# An antibody Fv against an HxlR-type helix-turn-helix protein

Our starting design is an antibody Fv whose heavy-chain loops sit over a surface loop and neighbouring helices of its target, an HTH hxlR-type domain-containing protein from Streptomycetaceae. Every structure and every shift in binding here is computed by a prediction model rather than measured.

The target: MTASDRSTPLSRAQNDLLQTLSARWTMHILLALHAFEDSRRFGEIQGDIPGISNRMLSSRLADLESSGLVSRHVAATRPVTITYRLTDLGQQVAVTPNRLRDVAASSAKSQ

The starting design: VH: QVQLVQSGAEVKKPGASVKVSCKASGYTFTNSFIHWVRQAPGQGLEWMGYIKPYDGYTKYNEKFKGKATMTSDTSASTAYMELSSLRSDDTAVYYCARLKDDKKGLAYWGQGTTVTVSS VL: DIVMTQSPSTLSASVGDRVTITCKASQSINDKLAWYQQKPGKAPKLLISDASTLQSGVPSRFSGSGSGTEFTLTISSLQPDDFATYFCQQYSGGVRTFGQGTKLEIK

Predicted structure:
Amino acid sequence: MTASDRSTPLSRAQNDLLQTLSARWTMHILLALHAFEDSRRFGEIQGDIPGISNRMLSSRLADLESSGLVSRHVAATRPVTITYRLTDLGQQVAVTPNRLRDVAASSAKSQ
Amino acid sequence: QVQLVQSGAEVKKPGASVKVSCKASGYTFTNSFIHWVRQAPGQGLEWMGYIKPYDGYTKYNEKFKGKATMTSDTSASTAYMELSSLRSDDTAVYYCARLKDDKKGLAYWGQGTTVTVSS
Amino acid sequence: DIVMTQSPSTLSASVGDRVTITCKASQSINDKLAWYQQKPGKAPKLLISDASTLQSGVPSRFSGSGSGTEFTLTISSLQPDDFATYFCQQYSGGVRTFGQGTKLEIK
């Protein structure tokens, strides 16, 4: 059996993206941001994801930011406002969990 | 220039369906949500929902779930709203609208489509 | 849903008057409020977003203020072109809700 008889190995970038998306709550966060045209505050995101802790949401947003999928914006207001939105890459990635939501809805109806 | 051009006026009988179109130009169609707003004669404005053309995601005002179906055709840069099982109280002007990227209000509006439901 | 209540429902005024229209939310919407002007047979026109941000091309005699649950639209010196119906709209959550409108009539 030669290498050509196997599926193509993932690139480093492809593997890193899949590992990021495999973390618990990551796709929920992408969906919560995907539904809005504007940026969202931490508490607004948390309210859209029942059961996520402050620590977990903070950790996942940091991971998503460092992966280039989410941007963090600090506004010079009183008090200071911190908001999050999908980057262009994040928007492309969020199509996947959105399609999974549609699949799940269709599956429930057939049951 | 950003433009939203809607299909023409419709006269329908109760029980029929109607599909209103909203053709977008002057921007990348998938970059913005299309909102639908209705106005019954002599009445105020009611937000019906939106569609995200990028991937077809929709959000409906609960009042219009089951009555309205929002779709889009990216290749035609056109959003659609279908109203089913029409009744006389569905008589209204229906608008499509979108935000401006740096503003949160509905900055661009179609000219409106009058739907009249009568026996 | 968040209920938006406008007052007054009808306002009579003369050219040159200062007029104020109030919009109250049933719960806090922070600054997530827009104001629209509508003339008969026309689509609404956005005047103000985020409670106080004037839309490009809107005359400076229009101003908005407020946060939380109470908001005002002010026209500092009424012009003939300003006789119209005015609507507020909240967008704090995933749904948008209009107020019932305020008709501004010539006295």

Numbering runs sequentially along each chain. Heavy-chain S32, F33, H35 and L99 gather around E37 in the target's loop, while CDR-H2 reaches target H34 and A35 and the helical stretch from Q91 to R101. Each round changes the best design so far, which we call the parent sequence.

Round 1. We begin with heavy-chain Y54N, where the tyrosine lies against target Q91, Q92 and V95. Following this change, the Fv is predicted to bind far more weakly. It has no reliable pose, but a short polar amide probably covers this helical surface poorly.

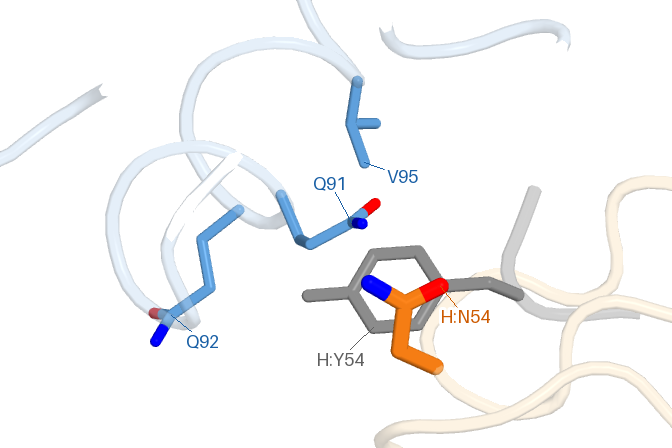
Heavy-chain Y54N beside target Q91, Q92 and V95, with the old side chain gray, the new one orange and target residues blue. Throughout, dashed lines are the polar contacts of just the one model drawn; the text counts only contacts that most of the models share.

Round 2. In heavy-chain N31K/F33A, the asparagine has no steady partner, while the phenylalanine rests on target A35, F36 and E37 and hydrogen-bonds to E37 through its backbone. The pair is expected to weaken binding. The placement is uncertain, and although losing the ring is a plausible cause, this round cannot separate the changes.

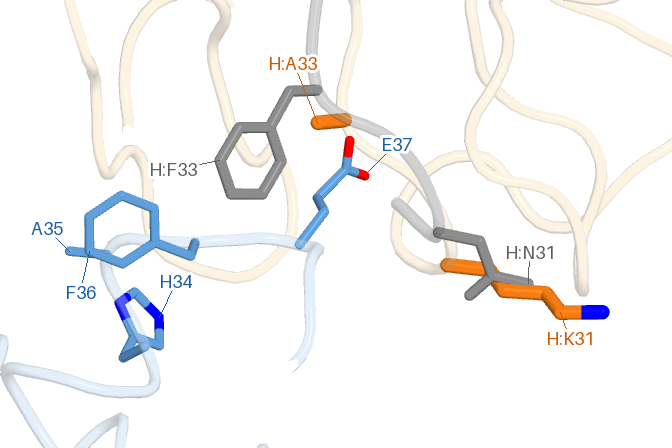
Heavy-chain N31K/F33A with target H34, A35, F36 and E37.

Round 3. Heavy-chain F33Y adds a hydroxyl to that same ring over target A35, F36 and E37. Scoring places it far below the parent sequence. No dependable pose emerges, so we can only suspect that the hydroxyl lacks room or a bonding partner.

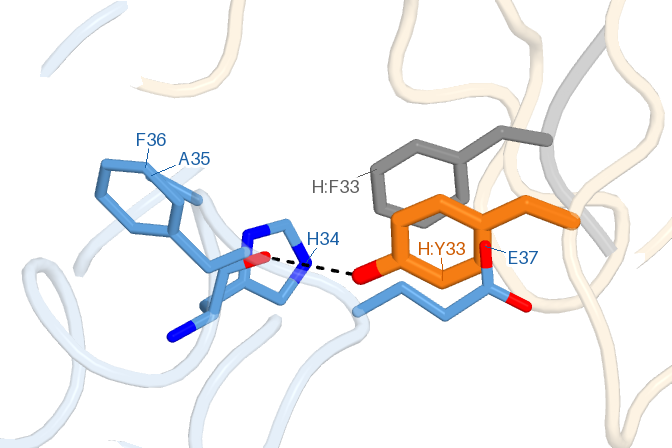
Heavy-chain F33Y near target H34 through E37.

Round 4. Heavy-chain Y54S/L99Q replaces the tyrosine on target Q91, Q92 and V95 and the leucine against target E37. In the model, this seems to diminish affinity sharply, and the new contacts are unresolved. Both changes trade nonpolar surface for polar groups, so either could cost packing.

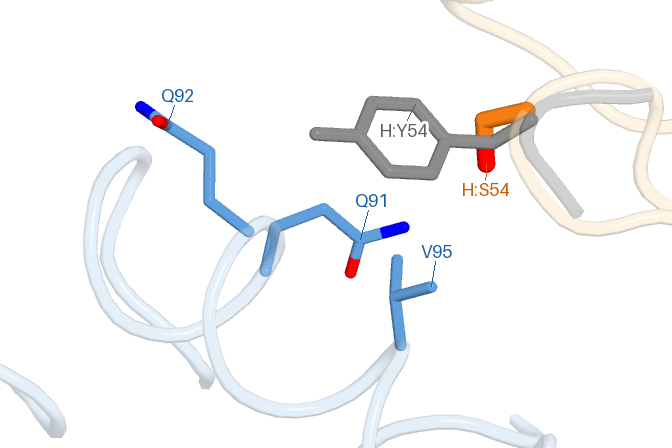
Heavy-chain Y54S, laid onto the parent's pose, with target Q91, Q92 and V95.

Round 5. Heavy-chain Y54W enlarges the ring that meets target Q91, Q92 and V95. With tryptophan, predicted binding is weaker, though the drop is smaller than with asparagine. The model cannot place this variant firmly. Perhaps the indole offers suitable nonpolar character in an awkward shape.

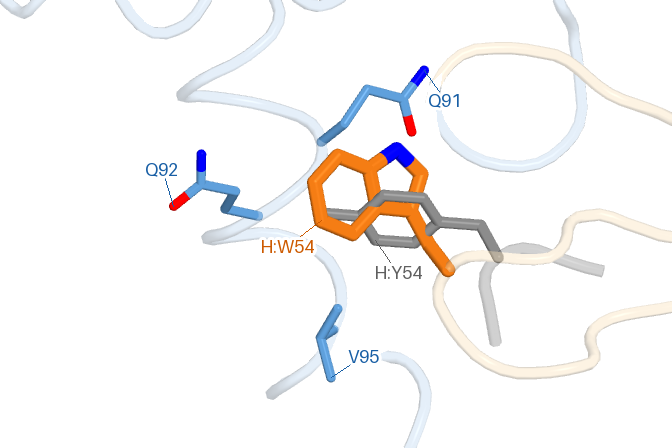
Heavy-chain Y54W alongside target Q91, Q92 and V95.

Round 6. Heavy-chain K52S/K104N removes two lysines. K52 leans on target H34 and hydrogen-bonds to its backbone, its side chain and target Q91, while K104 lies against target D38. We expect much weaker binding from this variant. Its pose is unsettled, but serine likely cannot reach K52's partners; the other change may contribute too.

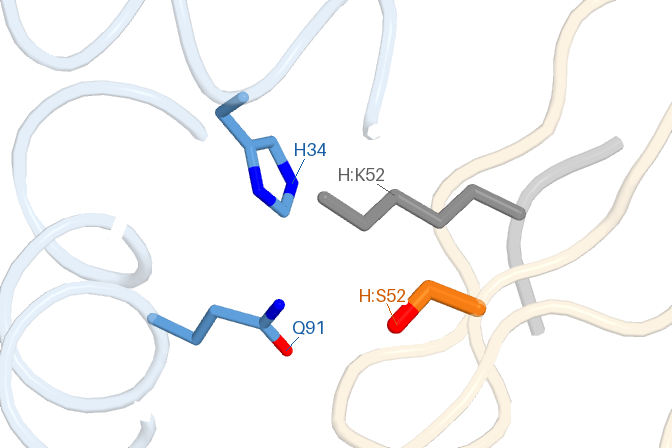
Heavy-chain K52S with target H34 and Q91.

Round 7. Next is heavy-chain Y50W, at a tyrosine that hydrogen-bonds to the backbone of target A35. The calculation puts it below the parent sequence, without a trustworthy pose. Tryptophan is bulkier and lacks the hydroxyl, so it probably cannot reproduce that bond.

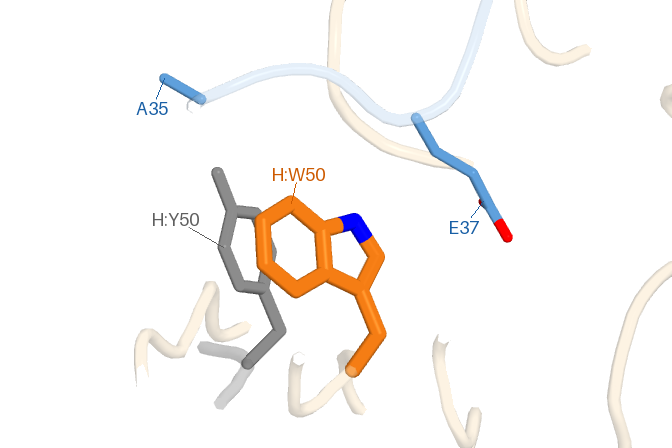
Heavy-chain Y50W near target A35 and E37.

Round 8. Heavy-chain Y54F/D55T alters the tyrosine on target Q91, Q92 and V95, and an aspartate that hydrogen-bonds to target H34 and N98. Together they appear to cut modelled affinity steeply. With no firm structure, we cannot tell whether the missing hydroxyl, the missing carboxylate or threonine's branching is responsible.

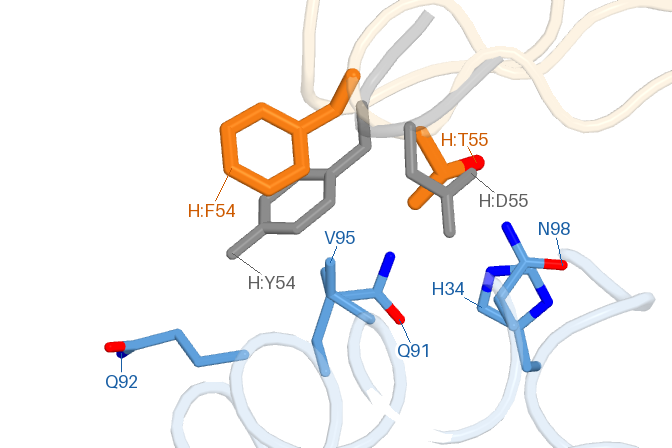
Heavy-chain Y54F/D55T, laid onto the parent's pose, with target H34, Q91, Q92, V95 and N98.

Round 9. Now heavy-chain N31K comes with light-chain G94A. The asparagine has no lasting contact, and the glycine only grazes target F36. Following these changes, the Fv is predicted to bind more strongly, and both enter the parent sequence. The lysine forms a salt bridge with target D88 and the alanine settles against F36, although heavy-chain H35 loses its hydrogen bond to target E37. The charge pair, the added methyl or both could explain the gain.

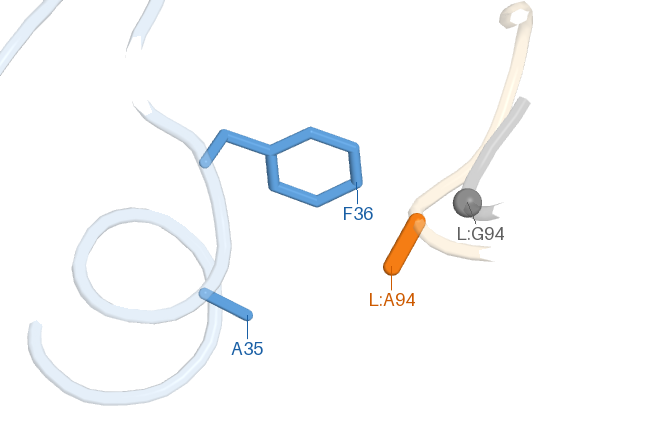
Light-chain G94A beside target A35 and F36.

Round 10. In heavy-chain S32N/Y57Q, the serine hydrogen-bonds to target E37, and the tyrosine covers target H34, A35 and R101, also hydrogen-bonding to R101. This combination is expected to weaken binding greatly. The pose is unreliable, but glutamine may be a poor substitute for a broad ring, and asparagine may not fit the serine's space.

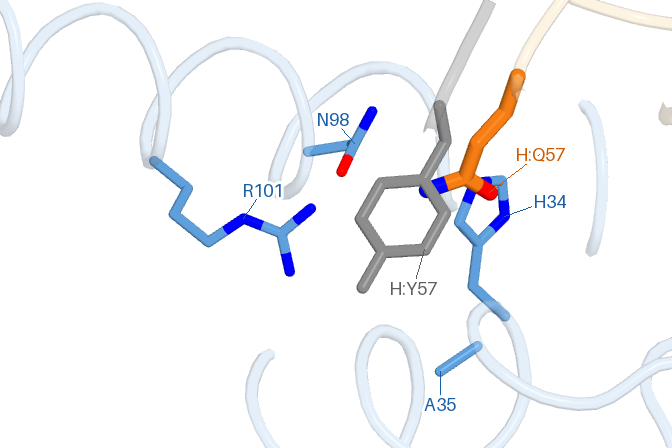
Heavy-chain Y57Q with target H34, A35, N98 and R101.

Round 11. Here heavy-chain F33A comes alone, removing the ring from target A35, F36 and E37. Scoring leaves it far below the parent sequence. Alanine still touches E37 and keeps the backbone hydrogen bond, but no longer reaches A35 or F36. Heavy-chain H35 regains its bond to E37, heavy-chain S32 loses its own, and heavy-chain K52 stops packing against target H34. In this setting, the ring apparently supports its neighbours as well.

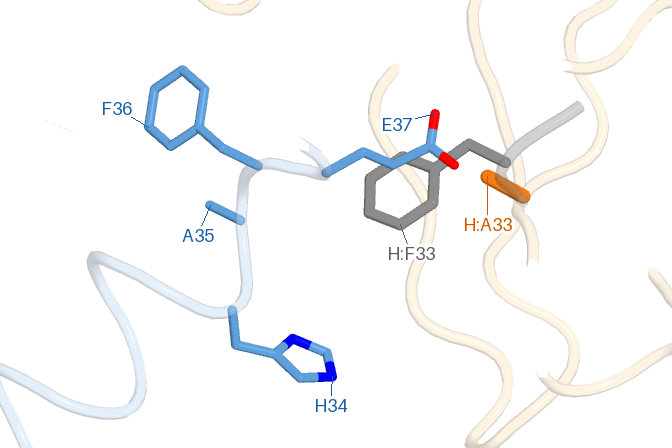
Heavy-chain F33A beside target H34 through E37.

Round 12. Heavy-chain K31Q/D55Q neutralizes the lysine paired with target D88 and the aspartate that now bonds to target H34 and touches V95. Computed affinity seems to fall a long way. No clear pose results; the loss of the salt bridge is a reasonable suspect, though the longer side chain at 55 could also matter.

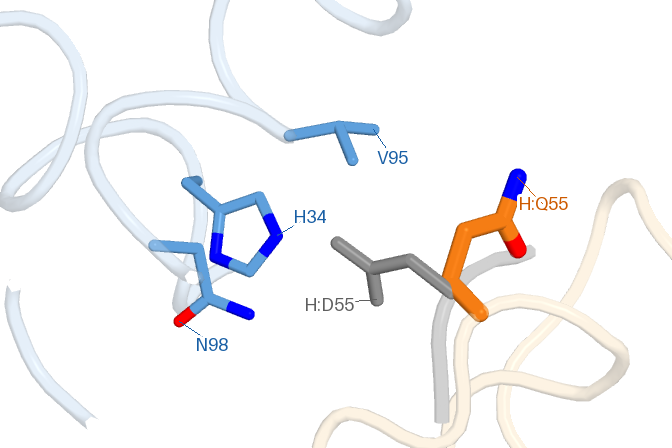
Heavy-chain D55Q, laid onto the parent's pose, with target H34, V95 and N98.

Round 13. Heavy-chain K104G removes the side chain resting on target D38. After this change, predicted binding is stronger, and the glycine joins the parent sequence. It only brushes D38, so contacts do not explain the gain. Possibly glycine lets CDR-H3 adopt a more comfortable shape.

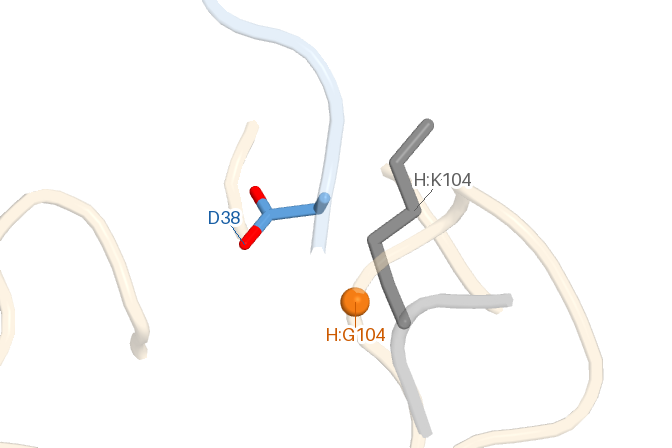
Heavy-chain K104G next to target D38.

Round 14. We pair heavy-chain D55L with light-chain S92Y. The aspartate bonds to target H34 and touches V95, and the serine's backbone bonds to target R40. The changes are expected to leave binding about as it is, so the parent sequence stays. Leucine lies on target Q91, Q92 and V95, and tyrosine keeps the backbone bond. Packing grows at target D38, S39 and D88 but recedes at H34 and A35, and heavy-chain S32 loses its bond to target E37. Gains and losses may simply cancel.

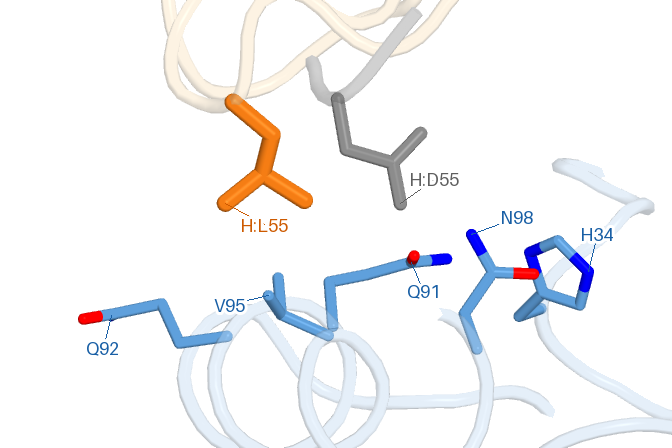
Heavy-chain D55L with target H34, Q91, Q92, V95 and N98.

Round 15. Light-chain G93T replaces a glycine in faint contact with target F36 and R40. The prediction puts it roughly level with the parent sequence, which we keep. Threonine merely skims F36, suggesting that its extra atoms find little to engage.

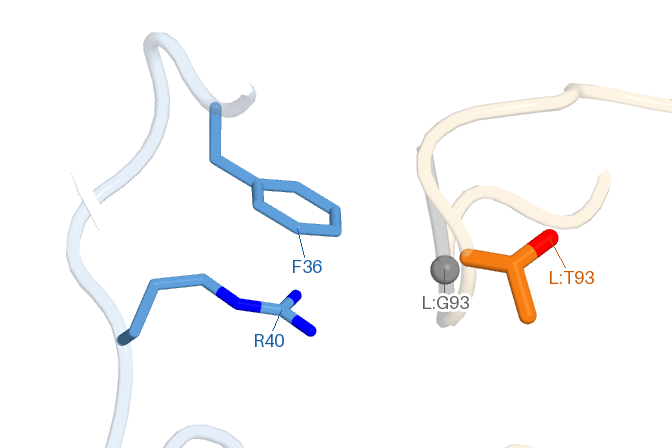
Light-chain G93T near target F36 and R40.

Round 16. Heavy-chain F33I comes with light-chain D31Y, changing the ring on target A35, F36 and E37 and an aspartate salt-bridged to target R41. The pair seems to lower predicted affinity. Isoleucine holds only the E37 packing and backbone bond, the new tyrosine rests against R41, and heavy-chain Y57 leaves target A35. Reduced loop coverage, the lost charge pair or both may be the cause.

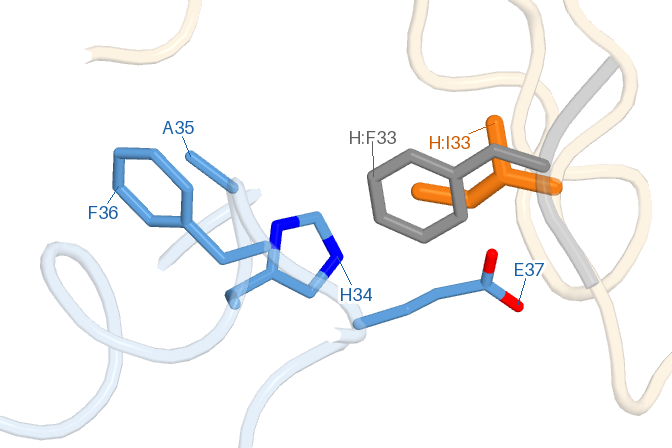
Heavy-chain F33I alongside target H34 through E37.

Round 17. Heavy-chain F33A/Y54L replaces two rings, one on target A35, F36 and E37, the other on target Q91, Q92 and V95. Following these changes, the Fv is modelled to bind more strongly, and both are kept. Alanine retains just the backbone bond to E37, while leucine covers the tyrosine's patch. Heavy-chain D55 and Y57 gain contacts with target N98, and the backbone of light-chain Y91 bonds to target R40. Meanwhile, heavy-chain K52 loses its bond to the side chain of target H34, heavy-chain Y57 leaves target A35, and light-chain K32 loses a salt bridge to target E44. Since F33A alone fares badly in an earlier parent, the smaller residues may let the Fv reseat together, but Y54L is never tested alone.

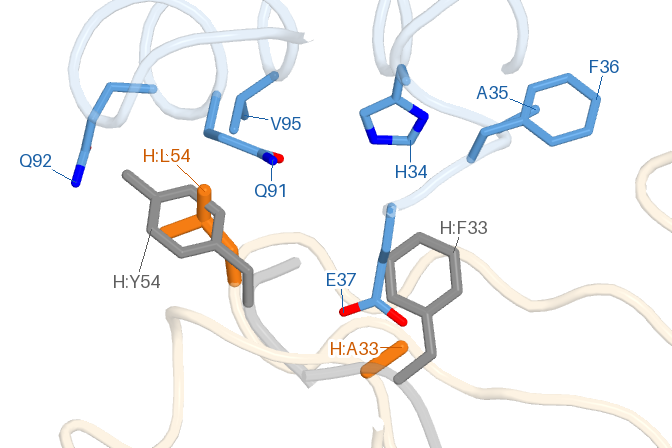
Heavy-chain F33A/Y54L with target H34 through E37, Q91, Q92 and V95.

The best design overall carries heavy-chain N31K/F33A/Y54L/K104G and light-chain G94A. It is predicted to bind far better than the start, with a confidently modelled interface.

Its sequence: VH: QVQLVQSGAEVKKPGASVKVSCKASGYTFTKSAIHWVRQAPGQGLEWMGYIKPLDGYTKYNEKFKGKATMTSDTSASTAYMELSSLRSDDTAVYYCARLKDDKGGLAYWGQGTTVTVSS VL: DIVMTQSPSTLSASVGDRVTITCKASQSINDKLAWYQQKPGKAPKLLISDASTLQSGVPSRFSGSGSGTEFTLTISSLQPDDFATYFCQQYSGAVRTFGQGTKLEIK

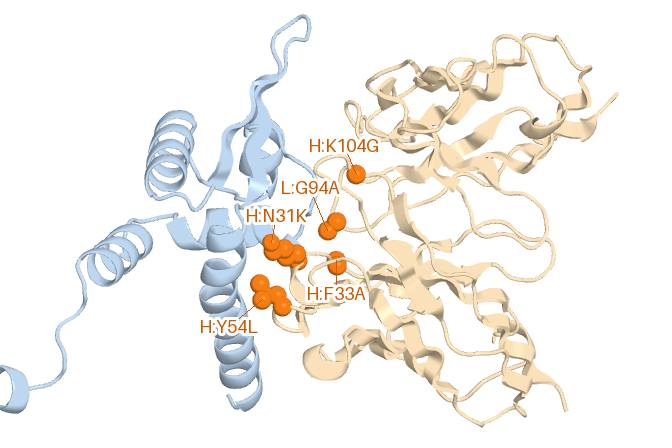
The whole final complex, with the target pale blue, the binder pale orange and side chains that differ from the start as orange spheres.

So what does this target want? Along its helices, the predictions favor a moderately sized nonpolar side chain at heavy-chain 54 against target Q91, Q92 and V95, with leucine doing best in company with heavy-chain A33. Around it, they favor keeping heavy-chain Y50, K52, D55 and Y57 for hydrogen bonds and packing at target H34, A35, N98 and R101. They also favor heavy-chain K31 opposite target D88, together with light-chain A94 against target F36.

Along the target's loop, the favored design is largely polar: heavy-chain S32 and the backbone at heavy-chain 33 hold E37, heavy-chain D102 bonds to S39, and light-chain D31 and K32 pair with R41 and D38. Glycine is preferred to lysine at heavy-chain 104.

The predictions advise against small polar residues or tryptophan at heavy-chain 54, tryptophan at heavy-chain 50 and tyrosine at heavy-chain 33, and against shrinking heavy-chain F33 while heavy-chain Y54 remains.